# Mutating a nanobody against an MPN domain-containing protein

Target, an MPN domain-containing protein: MAPESPPEDGPVLRVPAEIRDAILERARAGEPEEICGVFGGTFDPEESRVQSQYPADNVADTPRTRYRIDPEAQLEIFDRLEARGESIVGFYHSHPAGPPHPSETDAAAAAWPDRSYLIVSLEPRVVGSWRWRTTDDGDDGVDGDDTTDGDRAAETGHDGTFERERLVLE

Starting nanobody, numbered sequentially along the chain: EVQLVESGGGLVQAGGSLRLSCAASGSDLSKNSNRWYRQAPGKQRELVASIYRQGFVIYVDSVKGRFTISRDNAENTLYLQMNSLKPEDTAVYYCWDKDKSGRGVDYWGQGTQVTVSS

All structures and outcomes were computed, not measured in experiments.

## Tyrosine 52 to serine

The predicted binding outlook for tyrosine 52 to serine, in CDR2, was roughly neutral. The tyrosine had rested against the target's Phe78, Glu82 and Ile88 and hydrogen-bonded to Glu82. Serine made no lasting contact, the nanobody shifted, and its Arg53 and Lys100 lost their salt bridges to Glu82. The contacts did not explain why these losses cost so little. The starting design remained the parent sequence.

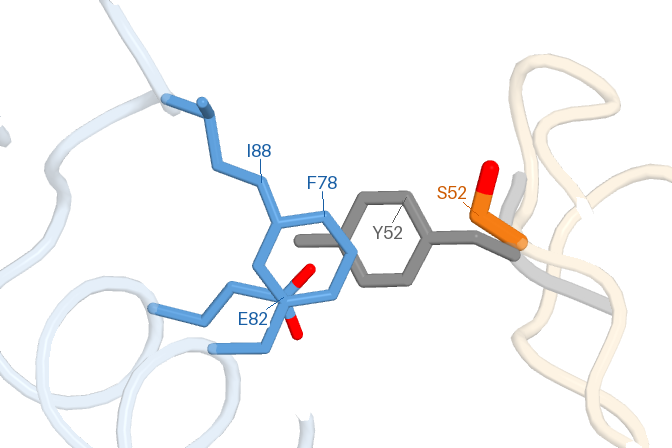
Tyrosine 52 to serine, with the old side chain in gray, the new one in orange, and the target's Phe78, Glu82 and Ile88 in blue. The close-ups each come from a single predicted structure, whose polar contacts are dashed; the text goes by what most predictions agree on, which may be fewer bonds.

## Arginine 53 to lysine and isoleucine 58 to valine

Against the target, arginine 53 to lysine with isoleucine 58 to valine made for a far worse predicted binder. In CDR2, Arg53 had paired with the target's Glu82, while Ile58 had nestled among its Pro71, Gln74, Leu75, Phe78 and Trp112. The variant could not be placed reliably on the target. Valine, one carbon smaller, may have underfilled that largely hydrophobic patch, although the two effects could not be separated. Neither mutation was kept.

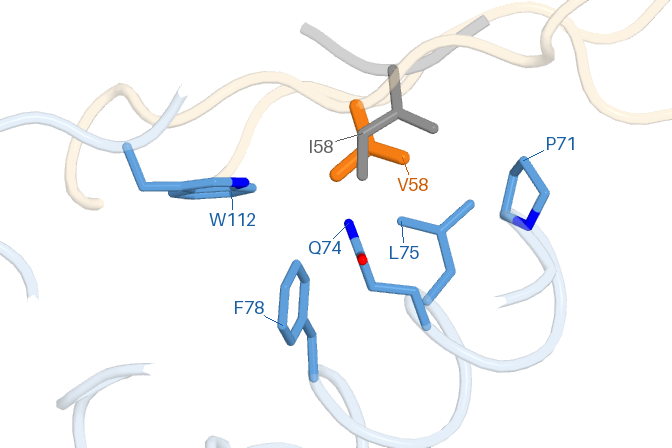
Isoleucine 58 to valine, with the target's Pro71, Gln74, Leu75, Phe78 and Trp112.

## Valine 57 to isoleucine and isoleucine 58 to valine

Valine 57 to isoleucine with isoleucine 58 to valine was computed to be strongly unfavorable. The nanobody's Val57 had made no persistent target contact, yet the variant had no dependable binding orientation. Valine at 58 was common to this variant and the previous one, which cast suspicion on it without isolating it. The parent sequence stood.

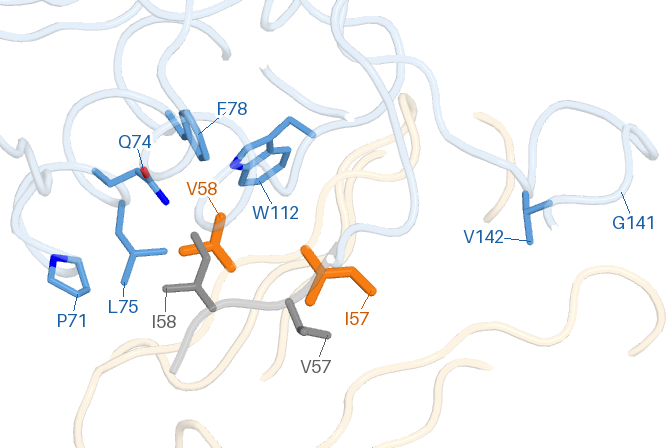
Valine 57 to isoleucine and isoleucine 58 to valine, with target residues including Pro71, Leu75, Phe78 and Trp112.

## Tyrosine 52 to tryptophan

Tyrosine 52 to tryptophan was predicted to leave complex formation essentially unaffected. The nanobody moved, but the larger ring still lay against the target's Phe78, Glu82 and Ile88, without the hydrogen bond to Glu82. That bond may have been worth little, or the broader ring may have compensated. The mutation was not carried forward.

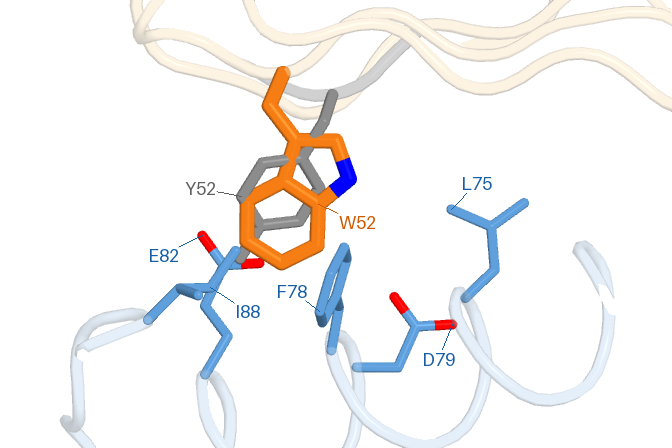
Tyrosine 52 to tryptophan, with the target's Leu75, Phe78, Asp79, Glu82 and Ile88.

## Serine 50 to arginine

For serine 50 to arginine, in CDR2, the modelled binding outlook was strongly negative. The small serine had sat against the target's Leu75, and with arginine no credible complex emerged. A long, charged side chain probably found neither room nor a polar partner beside the leucine. The parent sequence kept serine.

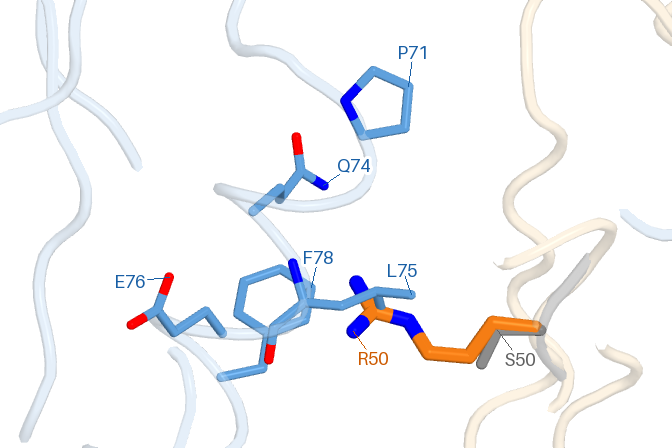
Serine 50 to arginine, overlaid on the parent sequence's pose, with the target's Pro71, Gln74, Leu75, Glu76 and Phe78.

## Phenylalanine 56 to leucine

Phenylalanine 56 to leucine, in CDR2, made for a binder of about the same predicted quality. The ring had leaned on the target's Trp112 and Pro113. In a shifted arrangement, leucine met Ile88, Trp112 and Arg115, while the nanobody's Arg53 lost its salt bridge to the target's Glu82. Gains and losses may have balanced, and the parent sequence was retained.

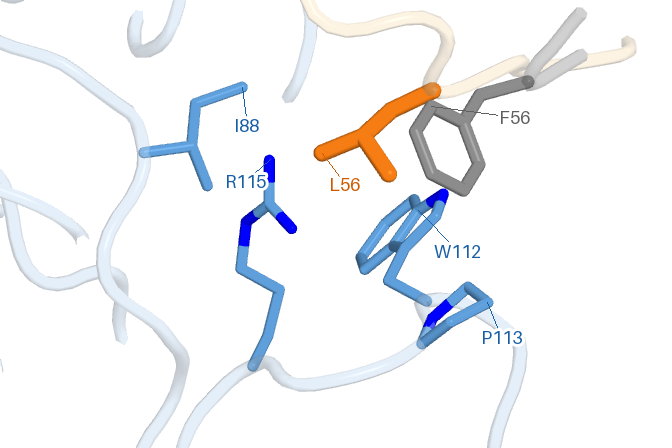
Phenylalanine 56 to leucine, with the target's Ile88, Trp112, Pro113 and Arg115.

## Serine 50 to glutamate

Serine 50 to glutamate was highly unfavorable in the predictions. Serine had fitted against the target's Leu75, whereas glutamate left the nanobody's placement uncertain. Since both charges had now fared badly here, the likelier problem was added bulk or the burial of any charge, whatever its sign. The variant was dropped.

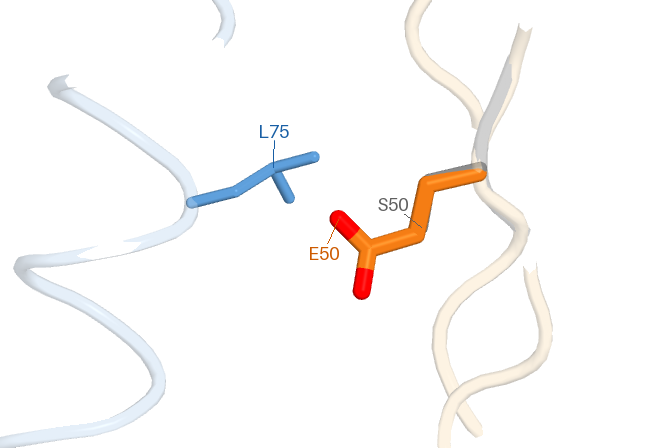
Serine 50 to glutamate, overlaid on the parent sequence's pose, with the target's Leu75.

## Serine 50 to histidine and isoleucine 58 to leucine

Serine 50 to histidine with isoleucine 58 to leucine was predicted to disfavor complex formation severely. Both original residues had touched the target's Leu75, and the variant yielded no trustworthy bound structure. Histidine may have crowded that spot, or the different branching at 58 may have spoiled the fit. Neither mutation was kept.

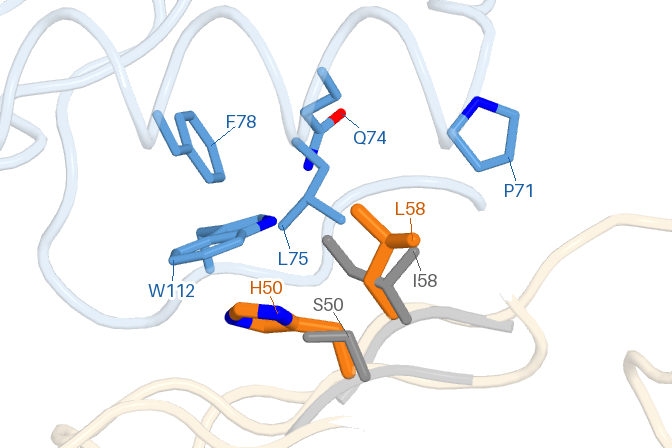
Serine 50 to histidine and isoleucine 58 to leucine, with the target's Pro71, Gln74, Leu75, Phe78 and Trp112.

## Glutamine 54 to glutamate and valine 57 to threonine

The computed binding outlook for glutamine 54 to glutamate with valine 57 to threonine was positive. Neither CDR2 position had engaged the target consistently before. Glu54 now formed a salt bridge with the target's Arg115, while Thr57 remained without a stable partner. Glutamate is about the size of glutamine but adds a negative charge, so the new pairing was a plausible source of the gain, though threonine may also have contributed. Both mutations entered the parent sequence.

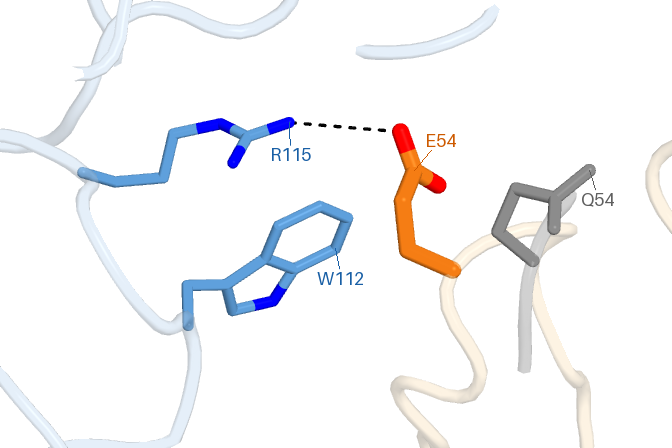
Glutamine 54 to glutamate, with the target's Trp112 and Arg115.

## Arginine 53 to histidine and tyrosine 59 to tryptophan

Against the target, arginine 53 to histidine with tyrosine 59 to tryptophan made for a worse predicted binder than the new parent sequence. Histidine, shorter and mostly uncharged, only grazed the target's Glu82, where arginine had formed a salt bridge. At CDR2 position 59, tyrosine had brushed the target's Pro71, and tryptophan made similarly faint contact with Pro71 and Thr156. The nanobody also moved. The variant seemed to give up a charge pair for little in return, and it was set aside.

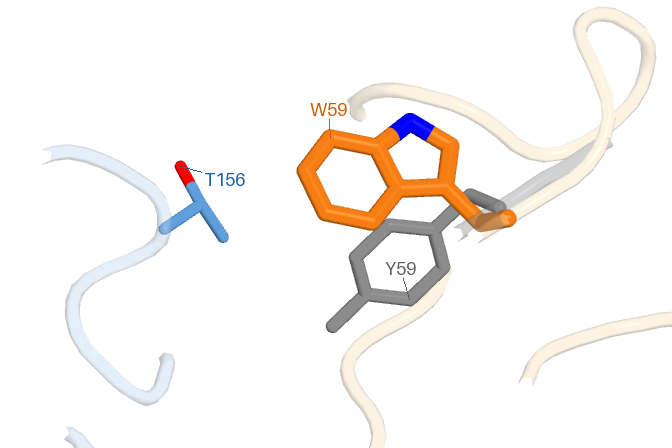
Tyrosine 59 to tryptophan, with the earlier nanobody overlaid on the new pose beside the target's Thr156.

## Tyrosine 52 to phenylalanine and phenylalanine 56 to tyrosine

Tyrosine 52 to phenylalanine with phenylalanine 56 to tyrosine was modelled as strongly unfavorable. In the current parent sequence, Tyr52 lay against the target's Leu75, Phe78 and Trp112, and Phe56 against its Ala111 and Trp112. In the repositioned variant, Phe52 lost Trp112. Tyr56 kept Trp112 but traded Ala111 for Arg115, to which it hydrogen-bonded.

Moving a hydroxyl from one ring to the other may have disturbed the packing around the target's Trp112, but the contacts did not account for so large a drop. The parent sequence was unchanged.

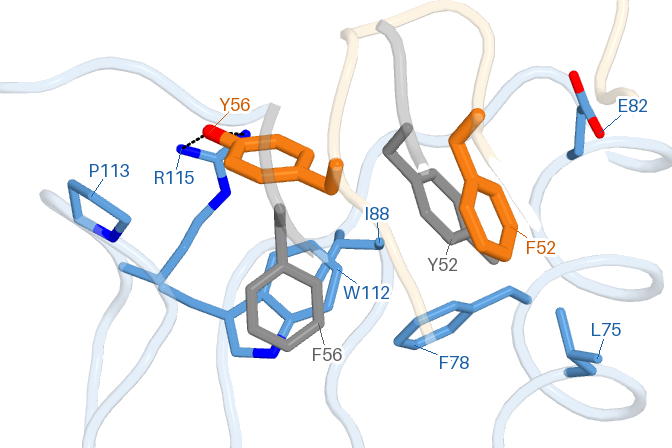
Tyrosine 52 to phenylalanine and phenylalanine 56 to tyrosine, with target residues including Leu75, Phe78, Trp112 and Arg115.

## Tyrosine 52 to tryptophan, alongside Glu54 and Thr57

In this background, tyrosine 52 to tryptophan was again expected to leave complex formation about the same. Tryptophan preserved the contacts with the target's Leu75, Phe78 and Trp112 and added Ile88 as the nanobody shifted. More hydrophobic surface at this position evidently offered no net advantage, and the mutation was not adopted.

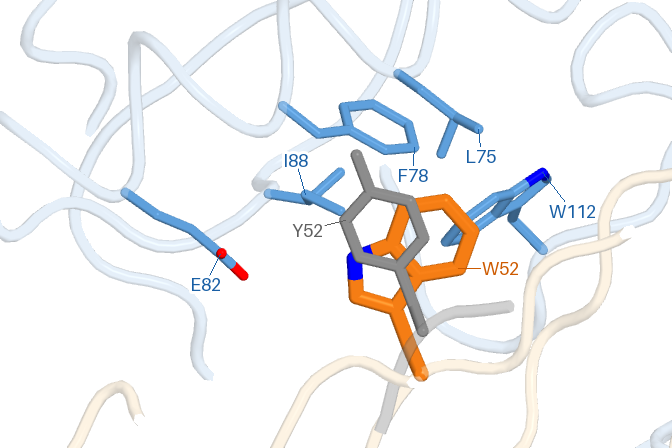
Tyrosine 52 to tryptophan, with the target's Leu75, Phe78, Glu82, Ile88 and Trp112.

## Phenylalanine 56 to isoleucine

Phenylalanine 56 to isoleucine had a positive predicted binding outlook. Phenylalanine had contacted the target's Ala111 and Trp112, whereas isoleucine settled against Trp112 and Pro113. The gain came even though the nanobody's Ile58 lost contact with the target's Gln74.

A compact side chain branching close to the backbone may have suited this target loop better than a flat ring. Leucine had been neutral here, but in an earlier parent sequence, so either shape or context could explain the difference. Ile56 was carried forward.

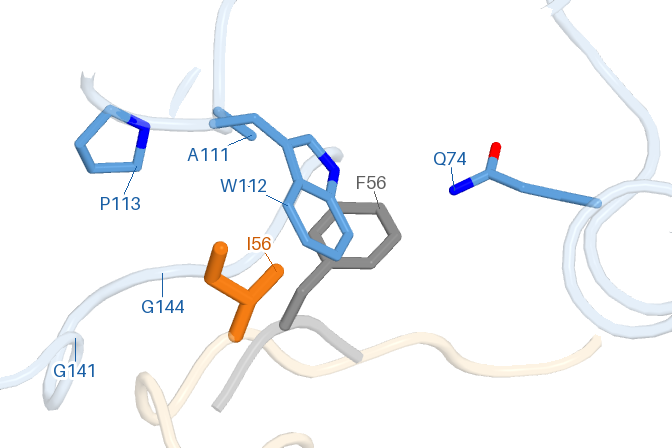
Phenylalanine 56 to isoleucine, with target residues including Gln74, Ala111, Trp112 and Pro113.

## Lysine 100 to asparagine

Lysine 100 to asparagine, in CDR3, made for a worse binder in the predictions. Lysine had formed a salt bridge with Glu82 on a target helix. Asparagine held no regular contact, and the nanobody changed position. The shorter, neutral side chain probably lacked both the reach and the charge to engage the glutamate. The parent sequence kept lysine.

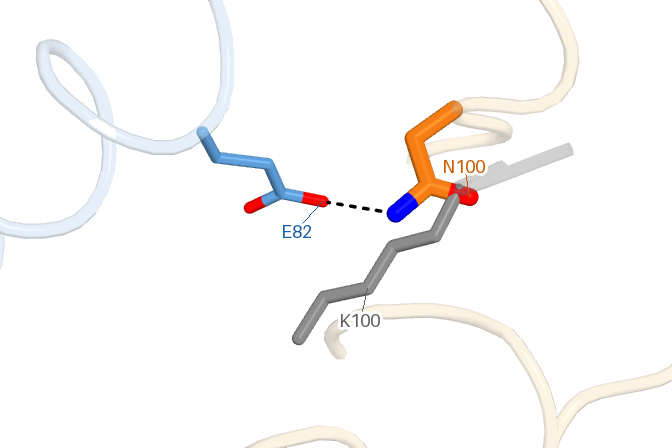
Lysine 100 to asparagine, with the target's Glu82.

## Tyrosine 52 to glutamate and threonine 57 to proline

Tyrosine 52 to glutamate with threonine 57 to proline was computed to be favorable. Tyrosine had touched the target's Leu75, Phe78, Ile88 and Trp112, and glutamate retained only Phe78 and Trp112. Proline, like threonine, had no sustained target contact. The nanobody shifted, and its Glu54 gained packing against the target's Trp112.

Proline restricts the backbone and may have steadied CDR2 in a useful shape, while the methylene groups of glutamate could still lie against aromatic rings. Neither mutation was tested alone, so the gain belonged to the pair, and both joined the parent sequence.

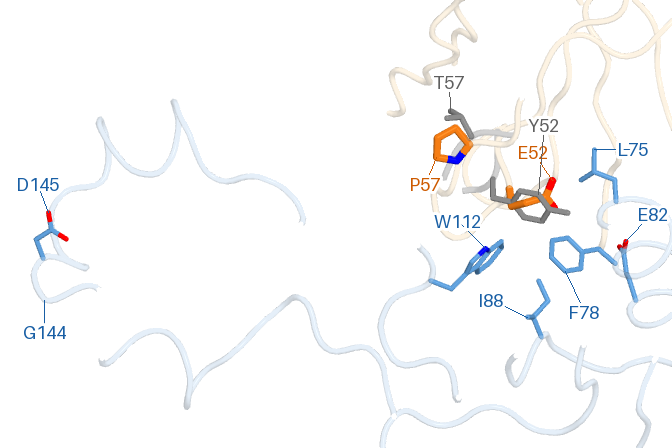
Tyrosine 52 to glutamate and threonine 57 to proline, with target residues including Leu75, Phe78, Ile88 and Trp112.

## Isoleucine 56 to tryptophan and lysine 100 to tyrosine

Isoleucine 56 to tryptophan with lysine 100 to tyrosine was predicted to disfavor complex formation greatly. Position 56 left the target's Trp112 for Ala111, Pro113 and Gly157, and formed hydrogen bonds to the Ala111 backbone. Tyr100 still touched the target's Glu82 but could not form lysine's salt bridge. As the nanobody moved, its Glu52 gained the target's Leu75 and its Glu54 lost Trp112. The new contacts apparently could not replace the charge pair and the hold on Trp112, and the variant was discarded.

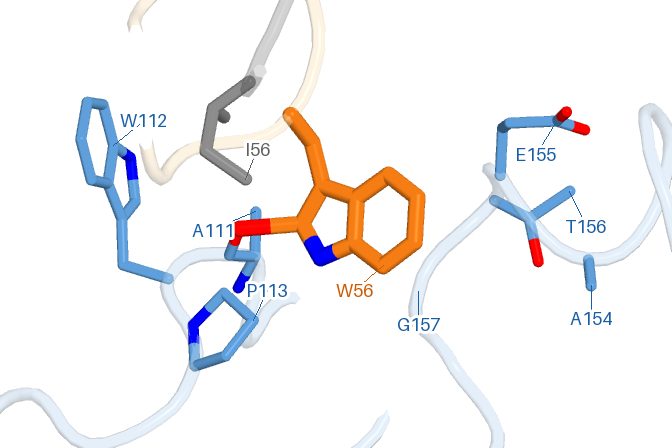
Isoleucine 56 to tryptophan, with target residues including Ala111, Trp112, Pro113 and Gly157.

## The final design

The best sequence overall: EVQLVESGGGLVQAGGSLRLSCAASGSDLSKNSNRWYRQAPGKQRELVASIEREGIPIYVDSVKGRFTISRDNAENTLYLQMNSLKPEDTAVYYCWDKDKSGRGVDYWGQGTQVTVSS

It carried tyrosine 52 to glutamate, glutamine 54 to glutamate, phenylalanine 56 to isoleucine and valine 57 to proline, all in CDR2. It was predicted to be a far better binder than the starting nanobody, and its interface was modelled with confidence.

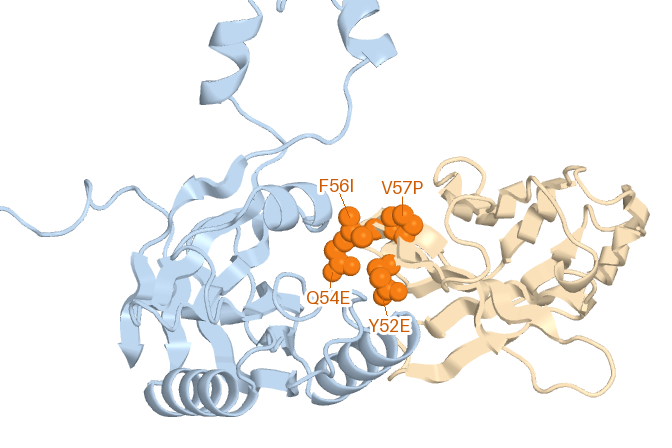
The final complex, with the target in pale blue, the nanobody in pale orange and the side chains that differ from the start as orange spheres.

## What the predictions favored

The predictions favored a close fit over the target's Pro71, Leu75 and Phe78. The nanobody's Ile58 spanned all three, the small Ser50 sat against Leu75, and framework Leu47 covered the target's Glu72 and Leu75. Nearby, the nanobody's Glu52, Glu54 and Ile56 gathered around the target's Trp112. A compact hydrophobic residue suited position 56, where isoleucine gave the only gain traced to a single mutation. Position 52 did not need an aromatic ring, and did well as glutamate together with proline at 57.

Complementary charges surrounded this patch. The nanobody's basic Arg35 and Lys98 paired with the target's Asp79, and its Lys100 with Glu82. Its acidic Glu54 and Asp61 paired with the target's Arg115 and Arg68, respectively. Positions 35, 47, 61 and 98 were never varied, so their value rested on modelled contacts alone.

The predictions argued against large or charged residues at 50 and against removing the positive charge at 100. Replacing Arg53 or Ile58, or putting tyrosine or tryptophan at 56, also looked best avoided, although each was tested only alongside another mutation.